Substitutions in a minibinder against a NADAR domain protein

Target, a NADAR domain-containing protein from Vibrionales: MVDQILFYEPDESYGFLSNFCQAPIKVSTQSWPTSEHYYQAQKFSDLKLQNKILLAKSPDEAFSLSRKYQHLVRDNWDDDKLSVMAFIVREKFLQNPQLAKQLMQTGNAWLTEHSHKDAFWGDGGDGSGENHLGEILMNVRAELKHVKPYNLVRFVDKAKLPTQ

Starting binder, a helical minibinder of 84 residues: MSSKIRELIEKIMEEMVKEMEEQGSDLVDEEYLQSFIEKFEEYEDEEELLIDAIPLFLSIYRKASPELRELIEEFAEEVEEAQH

Structure prediction before any mutation:
């Protein structure tokens, strides 16, 4: 068992953990090509801009568009970004079972986004970062490993499971 | 390996095939499901089986018919019981 897994580039061994990984995610009636597209689009209230980011041909382009329009990021984004990321990363793995299997196969290893550019989502390159993406990934892994009846209810809007 | 868990997985697989063929449901990629069905007879321990089964069943739960959802819920109950 690996004590720590460092991930960053989507085309490397653990690239499936990256938000840049090709992983279609349906949210309502829209299909997002990657969790990165979704995350970057949610920064904006302008639906025209959200759609432009949705249609970006790569997660790199989605990121670049978000940065180009960073002056239009909604005021309350910093309050929402953790919950938005947690939501879409969870959906990524719940909707793509081949990726969820790989996530379970990381066992109990500590998952770290090794990003020199990001100390909030990743480790800042030197291990000093908060690694919120890694923590979200480990939480999703735990949910998958410890299937419980109430977890299934979270996928069915207001439907109730029969009581045991 | 729990015979109840294995029995439920068999029932779920059968119902998935039925819904995809008869109802045209787009539950999951057909090649992915077929790969799981072929491997099902080869699993030697429960952990290996569950690592493949749990992601698959969770991925289809929202799209599943009430009958299939009930089977998946029974599966989840049996898995939880086995894990304590």
């Amino acid at each position: 068992m690996v004590d720590q897994i460092l991930f960053y580039e989507p085309d490397e061994s653990y690239g499936f953990l990256s938000n840049f990984c090709q992983a279609p995610i349906k949210v309502s009636t829209q299909s997002w090509p990657t969790s990165e597209h979704y995350y970057q689009a949610q920064k904006f209230s302008d639906l025209k801009l959200q759609n432009k980011i949705l249609l970006a041909k790569s997660p790199d382009e989605a990121f670049s568009l978000s940065r180009k329009y960073q002056h239009l990021v909604r005021d309350n984004w910093d309050d929402d970004k953790l919950s938005v990321m947690a939501f879409i990363v969870r959906e990524k793995f719940l909707q793509n079972p081949q990726l969820a299997k790989q996530l379970m196969q990381t066992g109990n290893a500590w998952l770290t986004e090794h990003s020199h550019k990001d100390a909030f989502w990743g480790d800042g390159g030197d291990g000093s970062g908060e690694n919120h993406l890694g923590e979200i990934l480990m939480n999703v892994r735990a949910e998958l490993k410890h299937v419980k009846p109430y977890n299934l209810v979270r996928f069915v809007d207001k439907a109730k499971l029969p009581t045991q | 390996m729990s015979s109840k868990i294995r029995e439920l997985i068999e029932k779920i697989m059968e119902e998935m095939v039925k819904e995809m063929e008869e109802q045209g449901s787009d539950l999951v990629d057909e090649e992915y499901l077929q790969s799981f069905i072929e491997k099902f007879e080869e699993y030697e321990d429960e952990e290996e089986l569950l690592i493949d089964a749990i992601p698959l069943f969770l991925s289809i739960y929202r799209k599943a018919s009430p009958e299939l959802r009930e089977l998946i819920e029974e599966f989840a109950e049996e898995v939880e019981e086995a894990q304590h």

The site is a largely helical surface of the target, with nonpolar Pro97, Ala100, Met104, Leu152, Phe155 and Val156, charged Glu91 and Lys101, and a loop carrying Val147. The starting binder lays its third helix across it, with helices 2 and 4 alongside. All structures and outcomes here come from computation, and no affinity is measured. Substitutions are always in the binder, and each variant is built on and compared with the best design so far, the incumbent.

The first variant combines Lys63 to Phe, Ala76 to Gly and Gln83 to Glu, and its predicted affinity falls. Phe63 finds the target's Gln95, but Glu83 lacks the hydrogen bond Gln83 makes to the backbone of target Lys145. Position 76 only grazes the target either way, though glycine may loosen helix 4. The binder shifts, and its Pro55 leaves target Ala100 and Met104. No single substitution can be blamed.

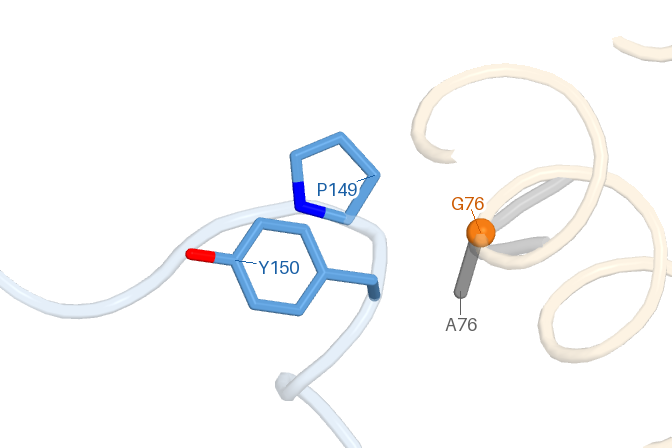
Ala76 to Gly near target Pro149 and Tyr150, with the old binder overlaid on the new pose, the old side chain gray, the new one orange and target residues blue. These views use one predicted model apiece and draw its polar contacts as dashes; only those that persist from model to model count as bonds in the text.

Glu77 to Thr leaves the binder no more or less sticky in the prediction. Both side chains merely brush the target's Pro149, so this helix 4 position seems to contribute little. The incumbent stays.

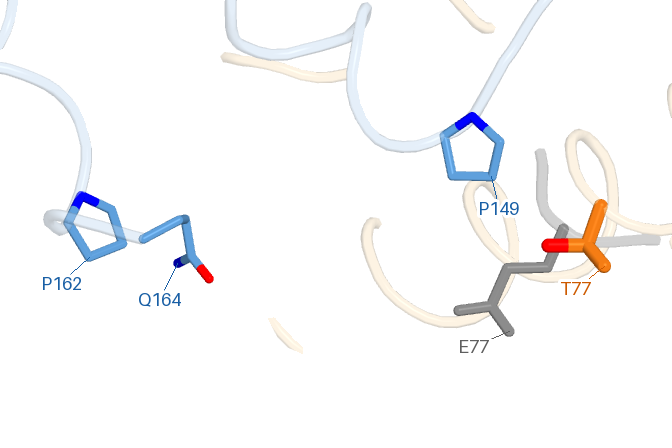
Glu77 to Thr, with target Pro149, Pro162 and Gln164.

A variant with Phe57 to Met, Leu58 to Ile and Ser59 to Ala is predicted to bind more weakly than the incumbent. All lie in helix 3. Ile58 trades the target's Leu152 for Leu94 and Phe155, Ala59 stays against Pro97, and position 57 has no stable contact before or after. These contacts do not explain the decline.

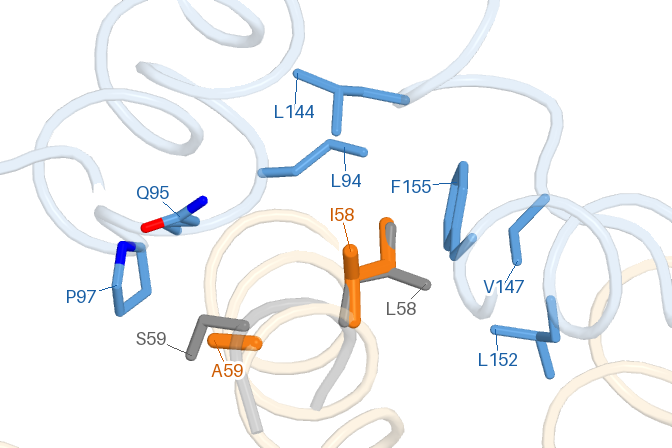
Leu58 to Ile and Ser59 to Ala, with target Leu94, Pro97, Leu152 and Phe155.

With Arg62 to His, modelled affinity drops sharply. Arg62, on helix 3, forms a salt bridge with the target's Glu91, hydrogen-bonds to the backbone of Phe155 and rests against that residue. His62 gives all this up for a hydrogen bond and packing with target Arg154. Shorter and mostly uncharged, histidine probably cannot replace arginine's reach and positive charge.

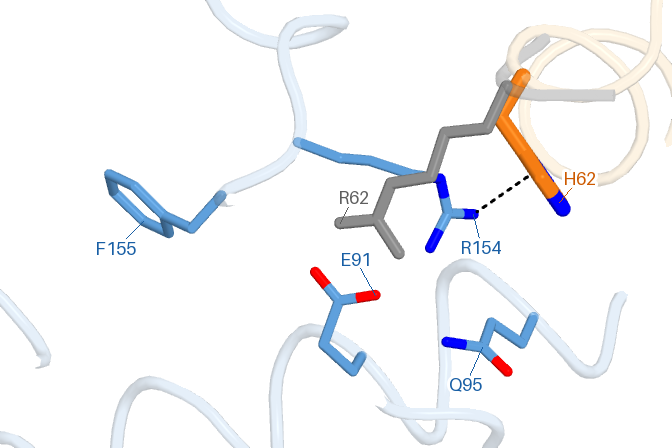
Arg62 to His, with target Glu91, Arg154 and Phe155.

Ile51 to Gln makes the binder far less sticky in the model. Ile51, early in helix 3, sits against the target's Lys101 and Met104, whereas Gln51 only skims them and Gln105. Methionine and the hydrocarbon stem of lysine offer a greasy surface, which likely suits a branched nonpolar side chain better than an amide.

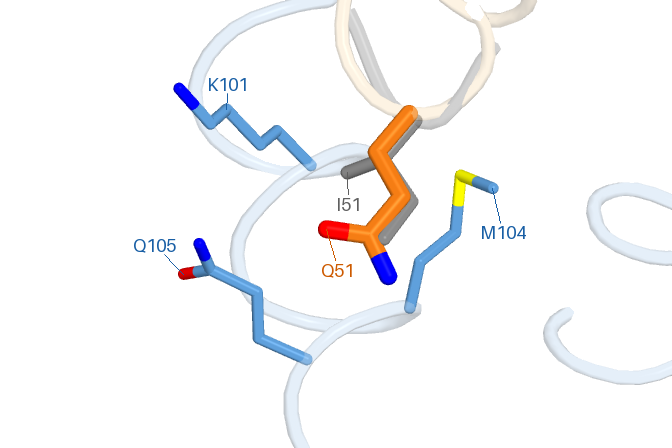
Ile51 to Gln, with target Lys101, Met104 and Gln105.

The Ser59 to Trp variant is expected to bind much more weakly than the incumbent. Trp59 keeps serine's contact with the target's Pro97 and adds Gln95, so lost contacts are not the explanation. The large ring may simply keep helix 3 from seating well.

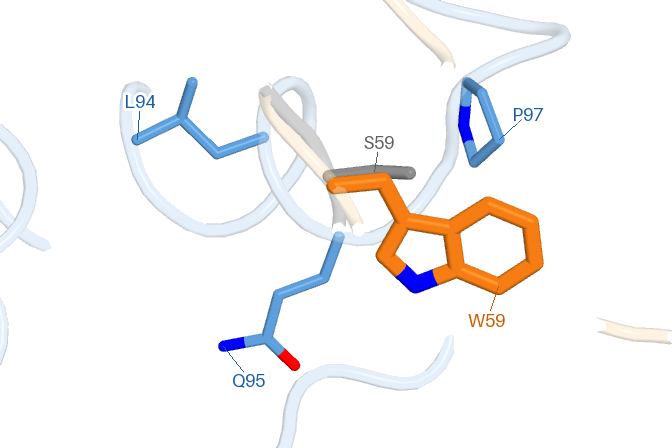
Ser59 to Trp, with target Leu94, Gln95 and Pro97.

Ala76 to Gly, Ala82 to Asp and Gln83 to Glu together lower the computed affinity. Position 82 has no lasting contact in either form. The hydrogen bond to target Lys145 disappears again, and the binder's Arg62 stops packing against target Phe155. Gly76 and Glu83 also appear in the first variant, which casts suspicion on the pair without separating them.

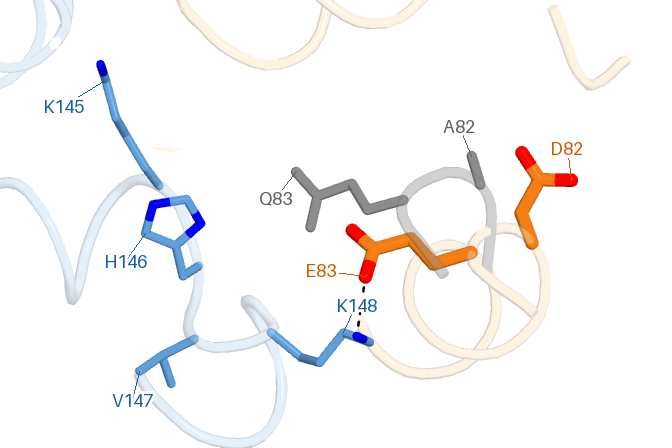
Gln83 to Glu and Ala82 to Asp, with target Lys145 through Lys148.

Pro55 to Leu, Leu58 to Ile and Ser59 to Ala render the binder stickier in the prediction, and this variant becomes the incumbent. The pose shifts. Leu55 keeps the target's Ala100, Lys101 and Met104, while Ala59 meets Gln95 and Pro97. Ile58 now nestles among target Leu94, Val147, Leu152, Phe155 and Val156, where Leu58 reaches only Leu152. The binder's Val28 joins target Pro97 and its Glu48 forms a salt bridge with Lys101, although the hydrogen bond from Gln83 goes.

Ile58 and Ala59 fare worse alongside Met57 and Pro55, so context matters. Leucine restores the backbone hydrogen-bond donor that proline lacks and may let helix 3 settle, but it is never tested alone. All three substitutions carry forward.

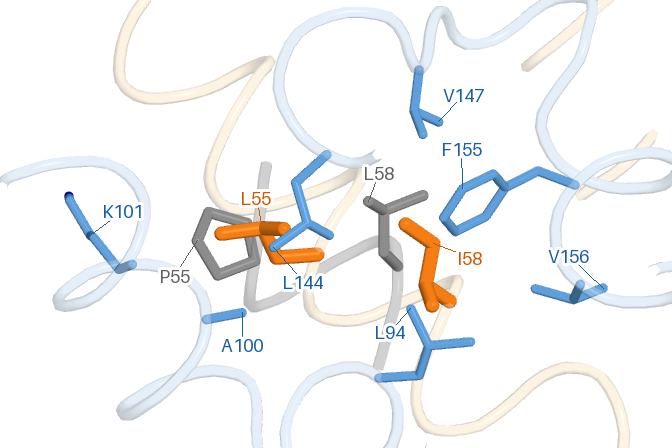
Leu58 to Ile and Pro55 to Leu, with target Leu94, Ala100, Lys101, Val147, Phe155 and Val156.

The variant with Tyr32 to Ala, Asp52 to Gly and Phe75 to Leu is predicted to bind far more weakly, and it cannot be placed on the target reliably. In the incumbent, Tyr32 on helix 2 covers the target's Pro97 and Gln98, Asp52 on helix 3 pairs with Lys101, and Phe75 on helix 4 leans on Pro149. Shrinking them all plausibly removes support from several helices at once, though their separate shares are unknown.

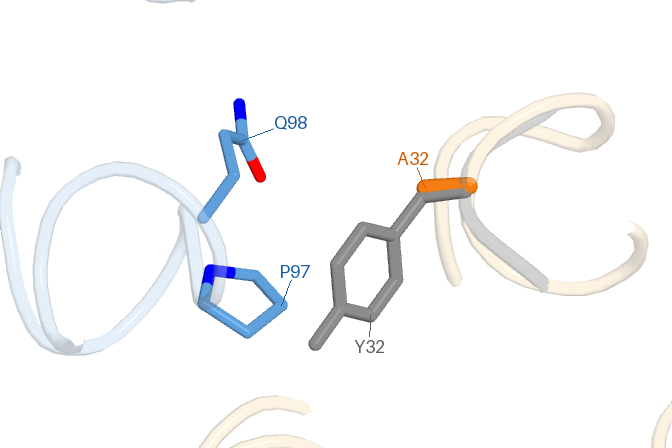
Tyr32 to Ala, with the variant overlaid on the incumbent's pose near target Pro97 and Gln98.

With Asp52 to Leu, predicted affinity holds steady. Leu52 still lies against the target's Lys101, but the salt bridges to that lysine from both position 52 and the binder's Glu48 vanish. The pose shifts, bringing binder Ile51 onto target Val147 and Leu55 onto Leu144, away from Ala100 and Lys101. New nonpolar packing may offset the lost charge pairs. The incumbent keeps Asp52.

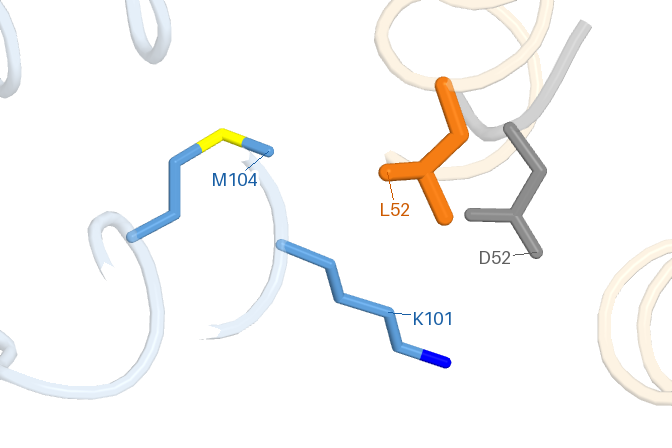
Asp52 to Leu, with target Lys101 and Met104.

Leu50 to Ile, Ile72 to Gly and Glu80 to Tyr leave the modelled binder less sticky. Ile50 loses leucine's contact with the target's Pro149, Gly72 loses a faint touch on Leu152, and Tyr80 meets Tyr150 as Glu80 does. The binder's Phe75 also comes off Pro149, while its Phe57 gains target Leu152. Poorer coverage of Pro149, or a helix 4 loosened by glycine, could account for the result.

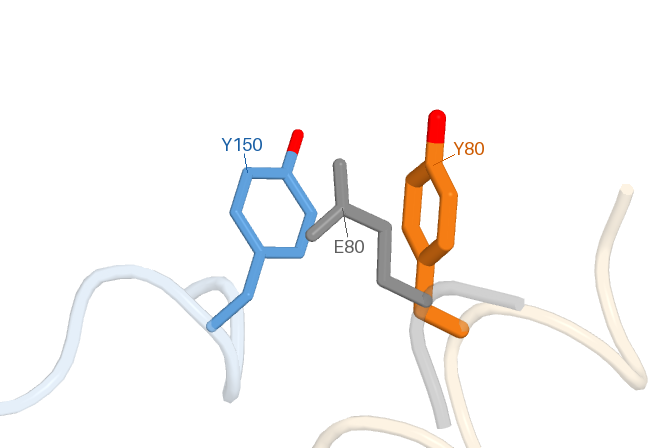
Glu80 to Tyr, with target Tyr150.

A variant carrying Ile54 to Lys, Ala59 to Arg and Glu73 to Asp is expected to bind more weakly than the incumbent. It adopts a different pose, in which Arg59 forms a salt bridge with the target's Glu91 and Asp73, on helix 4, forms one with Lys148. Yet position 54 on helix 3 leaves target Lys148 and Pro149 for Val147, and position 59 leaves Gln95 and Pro97. The new charge pairs apparently do not repay the disrupted packing.

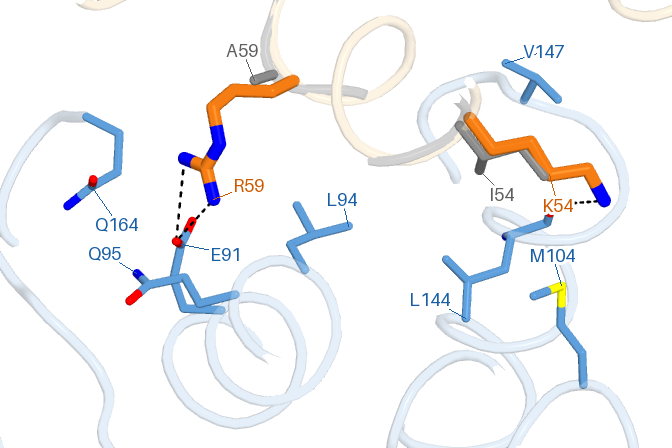
Ile54 to Lys and Ala59 to Arg, with the old binder overlaid on the new pose near target Glu91, Leu94, Gln95 and Val147.

Through Tyr32 to Asn alone, computed affinity falls. Asn32 scarcely reaches the target's Pro97 and Gln98, and the binder's Phe75 loses Pro149 as well. Aromatic rings stack well on proline, and a short polar side chain probably cannot supply that broad face.

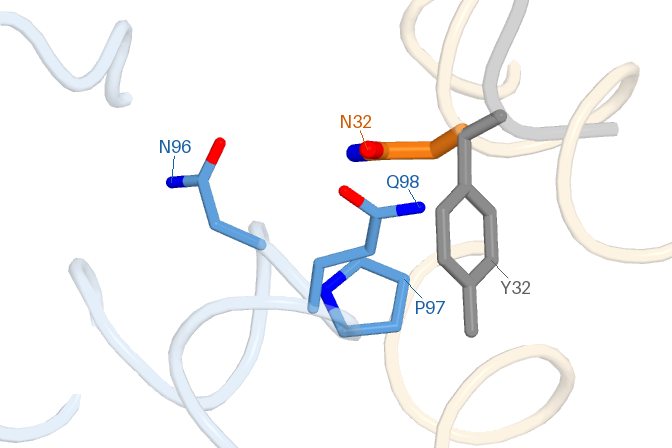
Tyr32 to Asn, with target Asn96, Pro97 and Gln98.

Phe75 to Trp makes the binder stickier in the prediction, and Trp75 is carried into the new incumbent. Both rings rest on the target's Pro149, so no new partner explains the gain. The larger indole may cover the proline more fully.

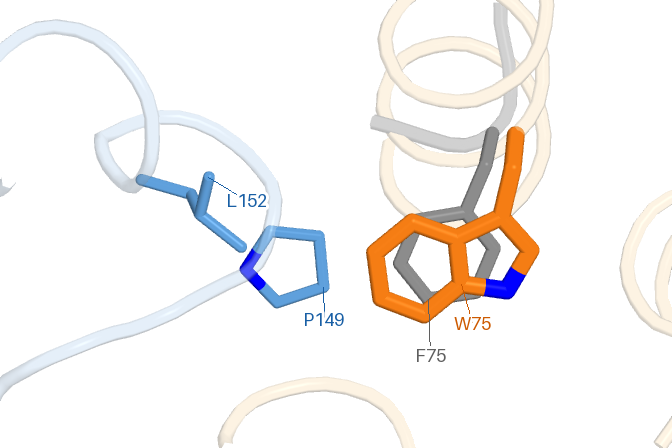
Phe75 to Trp, with target Pro149 and Leu152.

The variant with Tyr32 to Leu, Lys39 to Glu and Asp52 to Glu is predicted to bind far more weakly than the incumbent. Replacing Lys39 on helix 2 removes a positive charge close to the target's Lys101, but none of the new side chains holds a stable contact, and the binder's Val28 leaves target Pro97. Losing the Tyr32 ring fits the earlier results, though the glutamates may contribute.

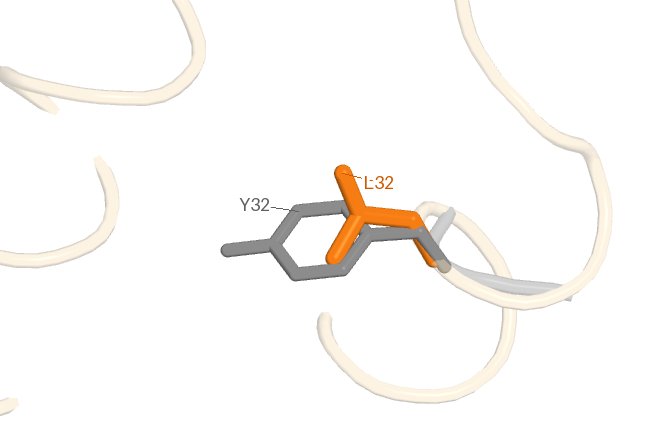
Tyr32 to Leu, with the old binder overlaid on the new pose and no target residue near enough to draw.

The best design overall carries Pro55 to Leu, Leu58 to Ile, Ser59 to Ala and Phe75 to Trp. It is predicted to bind far better than the starting binder, with a confidently modelled interface.

Final binder: MSSKIRELIEKIMEEMVKEMEEQGSDLVDEEYLQSFIEKFEEYEDEEELLIDAILLFIAIYRKASPELRELIEEWAEEVEEAQH

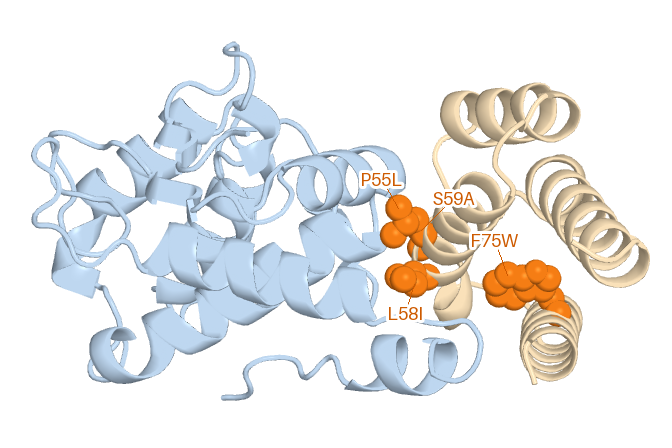
The whole final complex, with the target pale blue, the binder pale orange and side chains that differ from the start as orange spheres.

For this target, the predictions favor a nonpolar face on binder helix 3: Ile51 and Leu55 against target Met104, Ile54 against the loop from Val147 to Pro149, and Ile58 among Leu94, Val147, Leu152, Phe155 and Val156. They favor a small residue at binder position 59, beside target Pro97, and a long positive one, Arg62, reaching Glu91. On the flanks they favor aromatic rings on prolines, with binder Tyr32 on target Pro97 and Trp75 on Pro149. Binder position 52 accepts aspartate or leucine against target Lys101, and position 77 accepts glutamate or threonine.

The predictions argue against glutamine at binder position 51, bulk at 59, histidine at 62 and removal of the ring at 32. Glycine in the binder's helices and lysine at 54 also look unpromising, though they appear only in combination with other substitutions.